Researcher: The target is a glutaredoxin from Prymnesiophyceae: MPQRKKFAADGNVKDQIQKEIEANPVVVFMKGVPSAPMCGFSKQVVEVLKTQGVPFKGINVLADPDVREGEFSNWPTVPQLYIGGEFIGGCDITVELHQSGELAEELRKAGVKD

The starting minibinder is: GMSPEELLREAEEFLGGKNLEELKEMVRDMKEEMERLGLRFHLRLVDRVAAEKDVERMKRRIYLHIKENEDFAEFFEAYYEEKRRQQ

Computed backbone of the complex, before any changes:
Amino acid sequence: MPQRKKFAADGNVKDQIQKEIEANPVVVFMKGVPSAPMCGFSKQVVEVLKTQGVPFKGINVLADPDVREGEFSNWPTVPQLYIGGEFIGGCDITVELHQSGELAEELRKAGVKD
Amino acid sequence: GMSPEELLREAEEFLGGKNLEELKEMVRDMKEEMERLGLRFHLRLVDRVAAEKDVERMKRRIYLHIKENEDFAEFFEAYYEEKRRQQ
Repeated sequence: MPQRKKFAADGNVKDQIQKEIEANPVVVFMKGVPSAPMCGFSKQVVEVLKTQGVPFKGINVLADPDVREGEFSNWPTVPQLYIGGEFIGGCDITVELHQSGELAEELRKAGVKD
Repeated sequence: GMSPEELLREAEEFLGGKNLEELKEMVRDMKEEMERLGLRFHLRLVDRVAAEKDVERMKRRIYLHIKENEDFAEFFEAYYEEKRRQQ
């Protein structure tokens, strides 16, 4: 049975998150991929982003071999949405900001939405 | 530290009796502490919370970020424990 560190062998989850958010204006860390979300919370965030009509990158945390049932605390709770390099929120925060119009404002600040 | 559920219960007790002015003062204090610690991720969150004019919505946004943002939850737990020791 493999023994695993909380982080990837040559880095940590925060470094991986930092690299992705530096490279992409809109990133969601999620279960599954945008075309096939694997949990309802991840699906909701994807649907919100599709409704906003913006390009975004979805990163499937379950593709990380250190992620296991109940003991994969390497990653923060998903989904996690980043816009313009800033943490926006998970599912509940993303939905709330979408409904208030604040999410559209964040997307405009990041240059992905008119 | 505390589990997310324990921290939420402690936050509800800590914030539950505060009025809007007390919450705004606390949010301002948290922002100053975040700046001293270099916690850039949290500054936009604090600004959105500070813009709330409804005390219950302000508390709700704090609770949601404790639930959904581990870095904020870690900061808030340390902040909360320090404030309890000062009493």

Where do they meet?

Modeller: Every structure and outcome here is a computed prediction, with no assay behind it. The target offers a hydrophobic patch around Phe87 and Ile93, bordered by acidic Asp92, Glu96, Glu102 and Glu106. Binder helices 3 and 4 meet those acids with arginines and a lysine, while binder Glu68 hydrogen-bonds to the target backbone at Gly90, Asp92 and Ile93.

Researcher: What verdict would you give Arg61→Met in the binder?

Modeller: Favourable; predicted binding goes up. In helix 4, arginine forms salt bridges with target Glu96 and Glu102, whereas methionine only grazes target Ile93, Glu96 and Leu97. The binder shifts and its Arg57 picks up target Glu102, which may offset the loss. This becomes the working design.

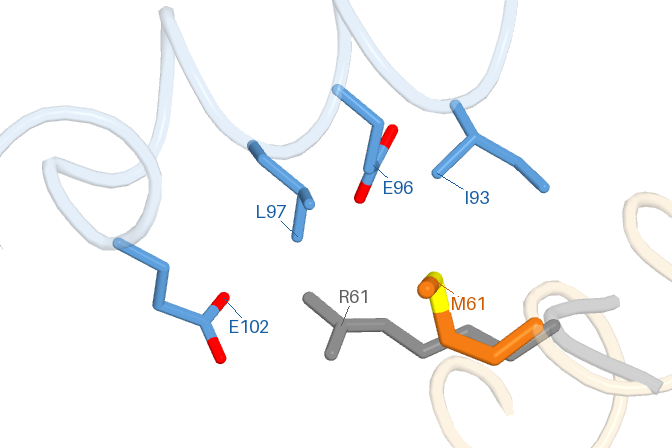
Arg61→Met, with the old side chain gray, the new one orange, and target Ile93, Glu96, Leu97 and Glu102 blue. These views use one predicted model apiece and draw its polar contacts as dashes; the text counts only contacts that most of the models share.

Researcher: Rate Arg57→Lys with Glu68→Lys: helps, hurts, or neutral?

Modeller: Hurts badly, by prediction. In helix 4, Arg57 pairs with target Glu96 and Glu102, and Glu68 meets the start of a target helix, where exposed backbone NH groups suit a negative charge. The variant has no reliable placement. Charge reversal is the likelier cause, though it is not isolated.

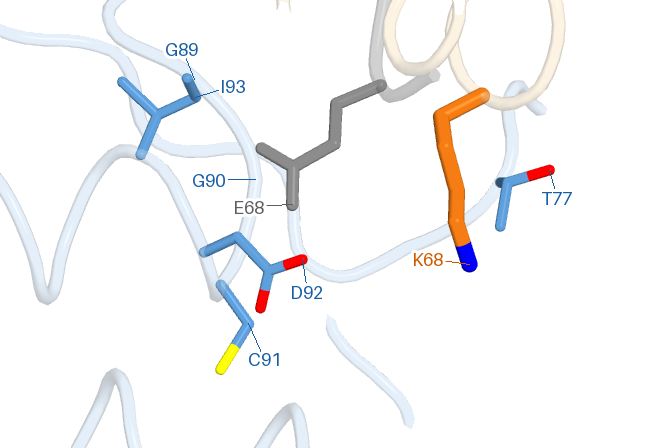
Glu68→Lys beside target Gly90, Cys91, Asp92 and Ile93.

Researcher: In which direction do Lys67→Gln and Glu74→Tyr push binding?

Modeller: Downward, in the model. Lys67 in helix 4 gives up its salt bridge to target Asp92, and Glu74 in helix 5 its faint contact with target Lys6 and Phe7. Neither replacement holds a contact, and a new hydrogen bond from binder Arg57 to target Ser100 apparently cannot compensate.

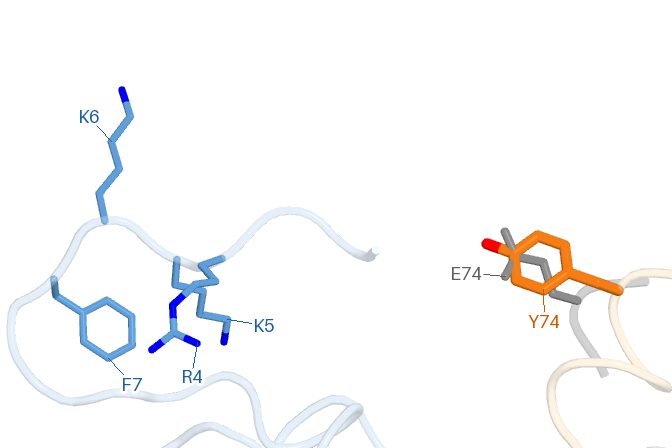
Glu74→Tyr with target Arg4, Lys5, Lys6 and Phe7.

Researcher: If Phe41→Gln and His42→Lys were the only differences from the working design, would binding remain the same?

Modeller: No, it is predicted to increase, and both are kept. In helix 3, Phe41 skims target Gly85 and Glu86; His42 and both replacements make no lasting contact. As the binder shifts, its Glu70 settles against target Pro76 and its Arg44 loses a bridge to target Glu106. These contacts do not clearly explain the gain.

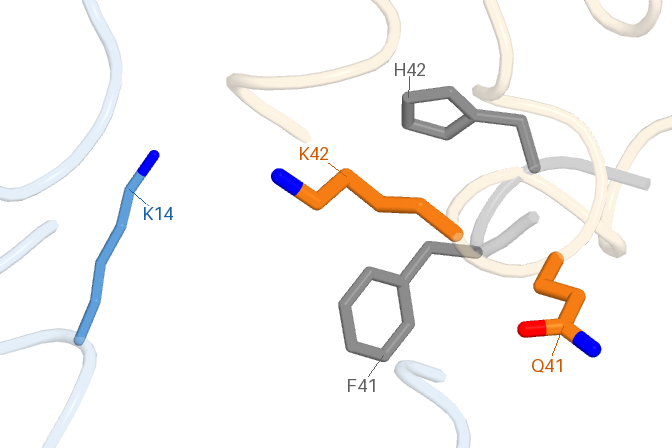
Phe41→Gln and His42→Lys with target Lys14, the old binder overlaid on the new pose.

Researcher: What is your verdict on Leu45→Ala with Phe72→Ala?

Modeller: Very favourable; predicted binding rises sharply, and both carry forward. Leu45 in helix 3 has no consistent target contact, and alanine there just brushes target Phe87. Position 72 in helix 5 engages nothing on the target either way. The smaller side chains may let the binder reseat: its Gln41 gains a backbone-to-backbone hydrogen bond with target Phe87, and its Lys42 lies against the same residue. Binder Arg44 regains target Glu106, while binder Glu70 leaves target Pro76.

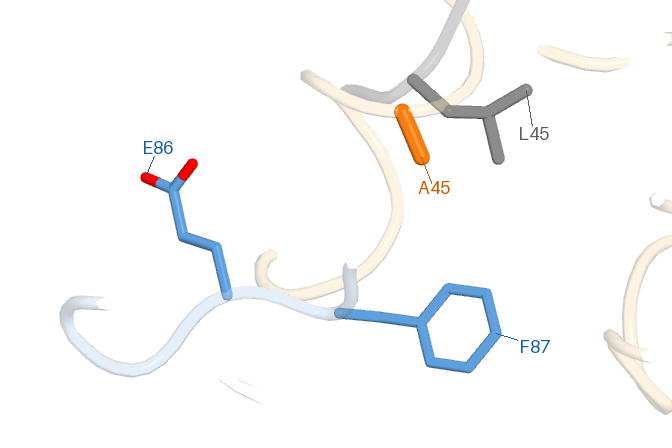
Leu45→Ala beside target Glu86 and Phe87.

Researcher: Does Asn69→Gln help, hurt, or do neither?

Modeller: It hurts predicted binding greatly. The loop asparagine rests on target Phe87, but glutamine meets target Phe7 instead. The binder moves, bringing its Leu39 onto target Phe7 and Ala8, and helix 4 loses packing against target Phe87, Ile93 and Glu96. The extra length probably fits poorly.

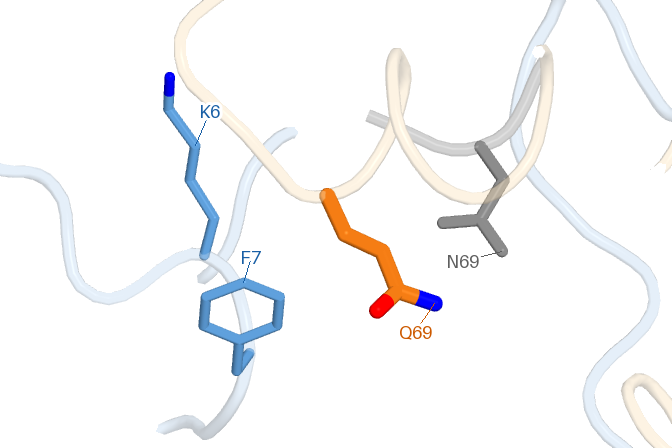
Asn69→Gln with target Lys6 and Phe7, the old binder overlaid on the new pose.

Researcher: Which way does Gly16→Ala push binding?

Modeller: Nowhere much; the prediction stays put. Neither residue at this helix 1 position holds a contact with the target, and the working design keeps glycine.

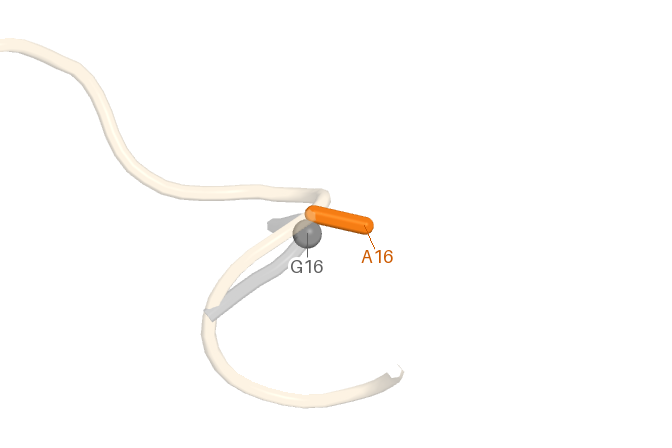
Gly16→Ala, with no target residue near enough to draw.

Researcher: With His65→Arg as the only difference, would binding remain the same?

Modeller: No, it is expected to fall steeply. In helix 4, histidine lies against target Phe87 and Ile93. Arginine keeps Ile93 and hydrogen-bonds to the backbone of target Ile88, while binder Glu70 gains target Thr77. However, binder Arg60 loses packing on target Glu96, and binder Glu68 loses its hydrogen bond to target Gln80 and packing on Ile93. Those losses seem to outweigh the new bonds.

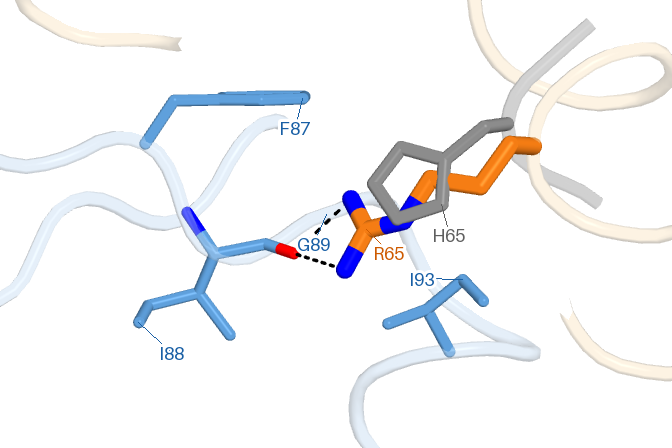
His65→Arg beside target Phe87, Ile88, Gly89 and Ile93.

Researcher: What verdict do Met61→Glu and Lys67→Ala get?

Modeller: Very unfavourable; computed binding drops, leaving no dependable pose. Met61 by now sits against target Ile93 and Glu96, and Lys67 pairs with target Asp92. Adding an acid and removing a base probably both work against this acidic surface.

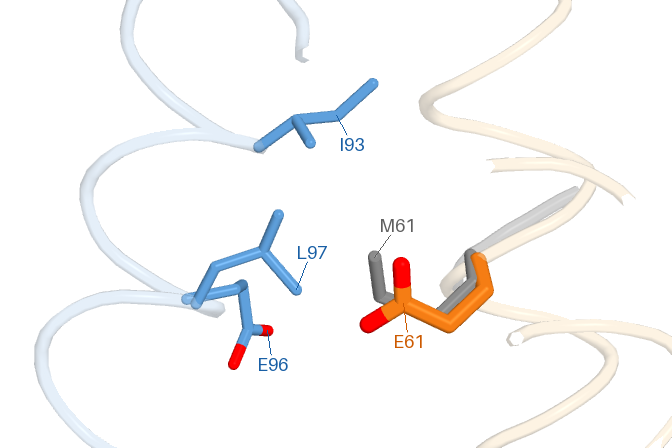
Met61→Glu overlaid on the earlier pose, with target Ile93, Glu96 and Leu97.

Researcher: How do you rate Arg60→Met with Leu64→Lys?

Modeller: It hurts severely in the prediction, and the placement becomes uncertain. In helix 4, Arg60 bridges to target Glu96 and Leu64 covers target Asp92 and Ile93. Losing the bridge, putting a charge against isoleucine, or both could be responsible.

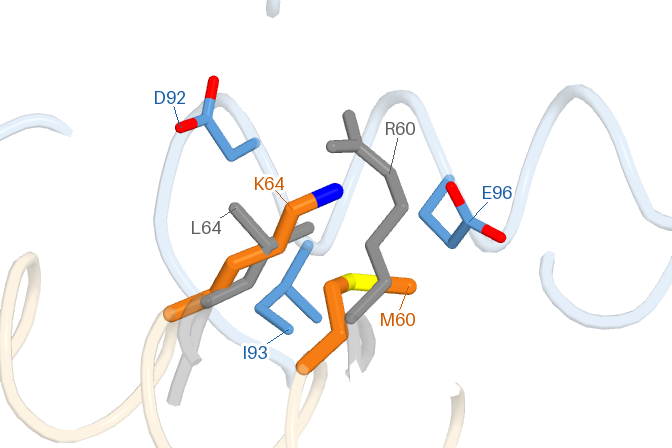
Arg60→Met and Leu64→Lys beside target Asp92, Ile93 and Glu96.

Researcher: Where do Arg44→Asp and Glu68→Tyr push binding?

Modeller: Far downward, by prediction, with no trustworthy pose. Arg44 in helix 3 pairs with target Glu86 and Glu106, which would likely repel aspartate. Tyrosine is bulky and lacks the carboxylate that Glu68 offers the target backbone. Either change might suffice.

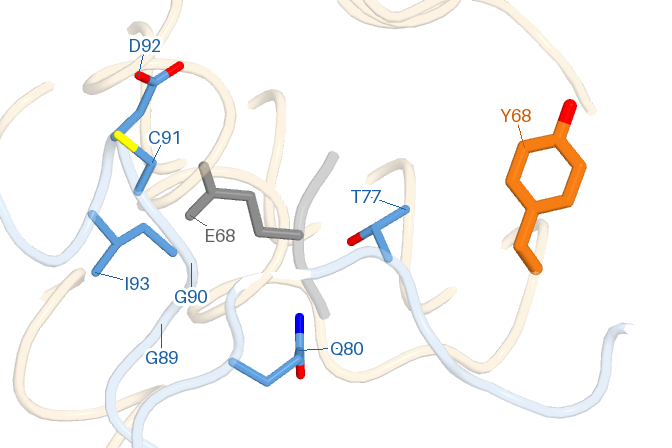
Glu68→Tyr overlaid on the earlier pose, with target Gln80 and Gly89 through Ile93.

Researcher: Would binding remain the same with just Lys42→Ile and Leu64→Val?

Modeller: No, modelled binding decreases greatly, and no clear pose emerges. Lys42 leans on target Phe87, and Leu64 on target Asp92 and Ile93. Both replacements are shorter and branch near the backbone, so they may lack the reach despite being hydrophobic.

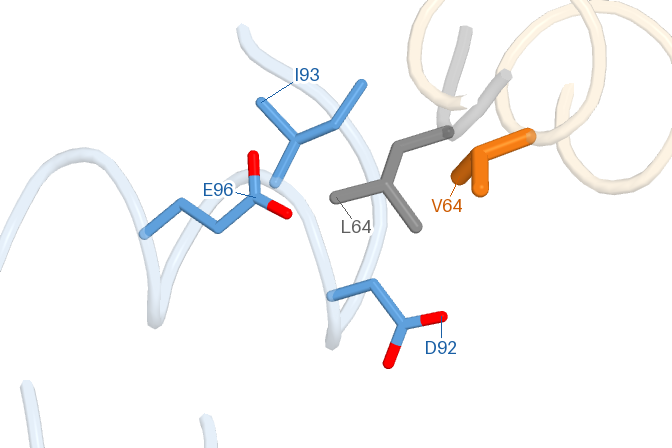
Leu64→Val beside target Asp92, Ile93 and Glu96.

Researcher: Your verdict on Asp54→Glu with Met61→Arg?

Modeller: Strongly unfavourable; predicted binding falls and the pose is unresolved. Asp54 is a loop residue without a regular target partner, whereas Met61 contacts target Ile93 and Glu96. Arginine at 61 is the likelier cause, since it also fares worse than methionine in the starting design.

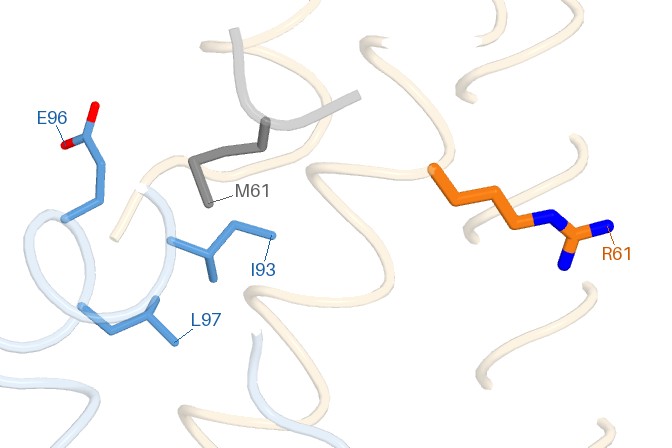
Met61→Arg overlaid on the earlier pose, with target Ile93, Glu96 and Leu97.

Researcher: Rate Arg44→Met with Asn69→Met: helps, hurts, or neutral?

Modeller: Hurts heavily in the model, which cannot place the variant reliably. Methionine cannot reproduce the bridges from Arg44 to target Glu86 and Glu106, and may be too long where Asn69 meets target Phe87.

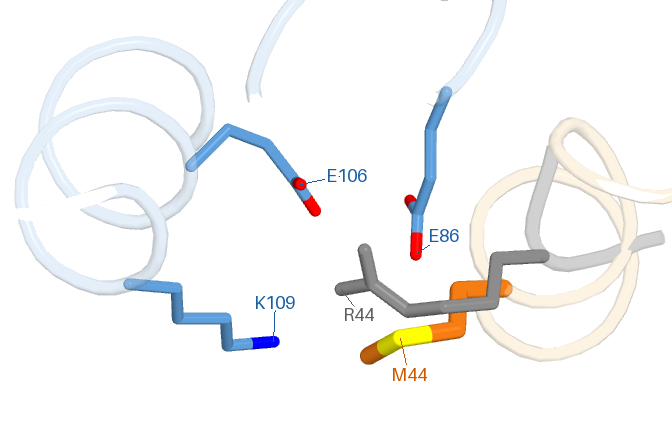
Arg44→Met beside target Glu86, Glu106 and Lys109.

Researcher: In which direction do His65→Leu and Asn69→Ser push binding?

Modeller: Neither; predicted binding stays about level. Leucine touches target Phe87 and Ile93 more lightly than histidine, serine preserves the loop's packing on Phe87, and binder Glu70 gains a hydrogen bond to target Thr77. The effects may cancel. The working design is unchanged.

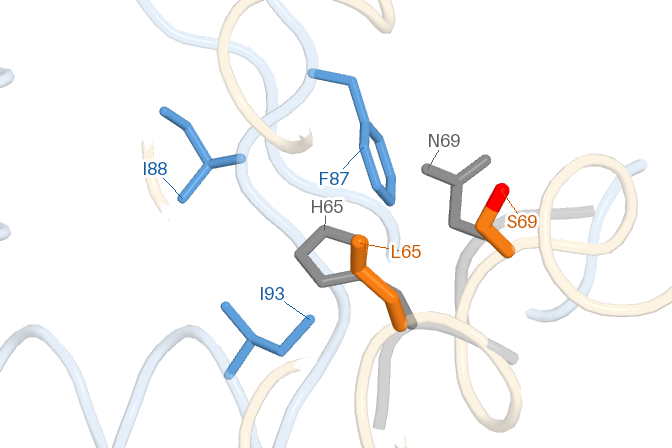
His65→Leu and Asn69→Ser beside target Phe87, Ile88 and Ile93.

Researcher: If only Arg48→Glu and Met61→Gly differed, would binding hold steady?

Modeller: No, it is predicted to plunge, with no settled pose. Arg48 in helix 3 lies against target Leu97 and bridges to target Glu106, so glutamate would probably be repelled. Glycine removes the side chain covering target Ile93 and Glu96 and may loosen helix 4.

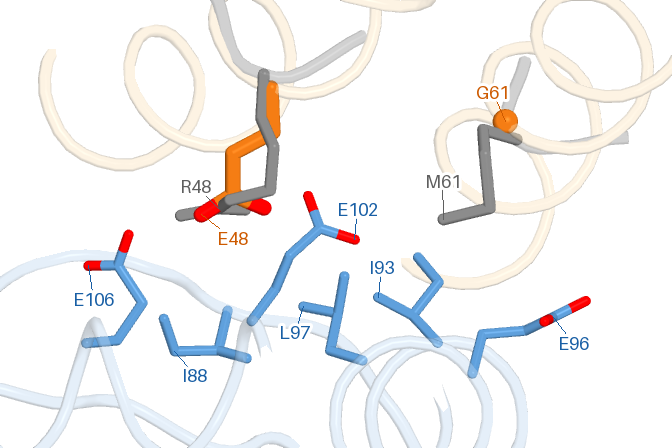
Arg48→Glu and Met61→Gly overlaid on the earlier pose, with target Ile93, Glu96, Leu97 and Glu106.

Researcher: What verdict would you give Ala45→Glu with Glu68→Arg?

Modeller: Very unfavourable; expected binding goes far down and the placement is doubtful. A larger, charged residue replaces the alanine beside target Phe87, and arginine cannot accept the target backbone's hydrogen bonds as Glu68 does. Both could contribute.

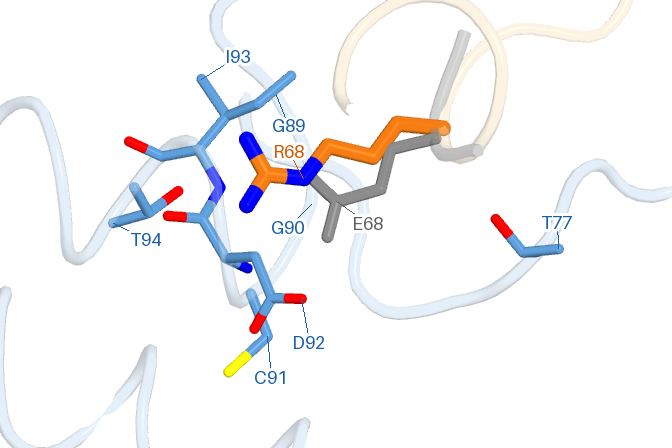
Glu68→Arg overlaid on the earlier pose, with target Thr77 and Gly89 through Thr94.

Researcher: Does Asn69→Met alone help, hurt, or do neither?

Modeller: It hurts predicted binding greatly, leaving no credible pose. Asparagine fits against target Phe87, as does serine, while both glutamine and methionine fare badly. That suggests a limit on length.

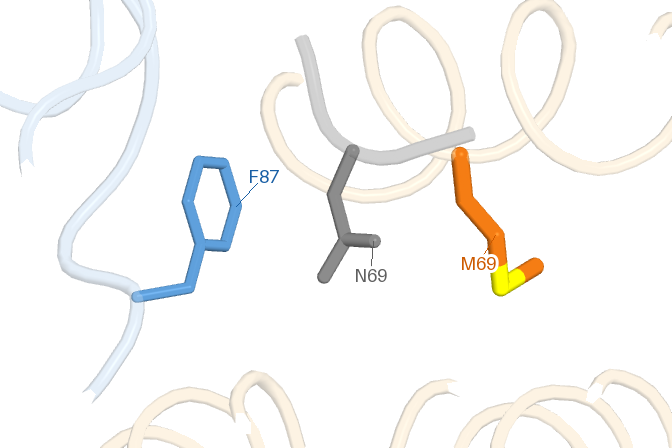
Asn69→Met beside target Phe87.

Researcher: Which way do Lys42→Phe and Arg60→Pro push binding?

Modeller: Steeply downward in the prediction, with the pose undetermined. Phenylalanine may crowd the place where Lys42 meets target Phe87. Proline removes the bridge from Arg60 to target Glu96 and probably distorts helix 4. Their effects cannot be separated.

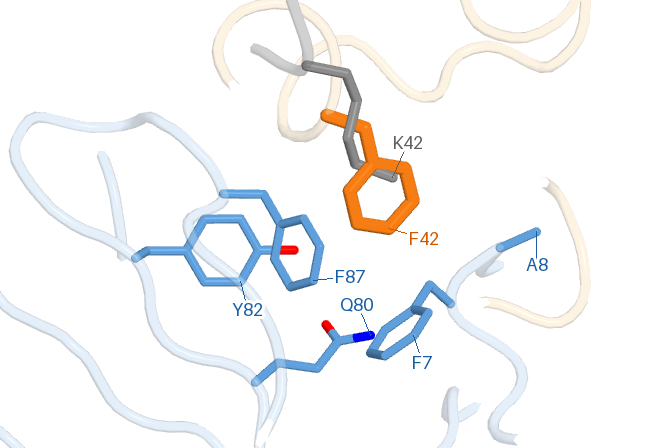
Lys42→Phe with target Phe7, Tyr82 and Phe87.

Researcher: Which design comes out best overall?

Modeller: The one carrying Phe41→Gln, His42→Lys, Leu45→Ala, Arg61→Met and Phe72→Ala. It is predicted to bind far better than the start, with a confidently modelled interface.

Its sequence is: GMSPEELLREAEEFLGGKNLEELKEMVRDMKEEMERLGLRQKLRAVDRVAAEKDVERMKRMIYLHIKENEDAAEFFEAYYEEKRRQQ

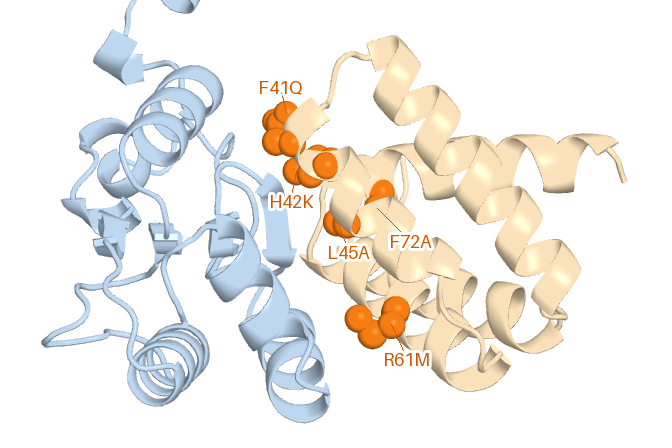
The final complex, with the target pale blue, the binder pale orange and side chains that differ from the start as orange spheres.

Researcher: What does this target want from a binder?

Modeller: The predictions favour hydrophobic packing bordered by positive charge. Binder Met61, Leu64 and His65 cover target Ile93. Around them, binder Arg44, Arg48, Arg57, Arg60 and Lys67 pair with the target's acids. Binder Glu68 supplies a carboxylate to the target backbone from Gly90 to Ile93, although its importance is inferred from contacts and paired changes.

At target Phe87, they favour a backbone hydrogen bond from binder position 41, packing from Lys42, and a short polar residue at 69. Alanines at binder positions 45 and 72 are favoured as a pair. They argue against longer side chains at 69, arginine at 61 or 65, replacing Glu68, acids facing the target's acidic rim, and probably glycine or proline within helix 4.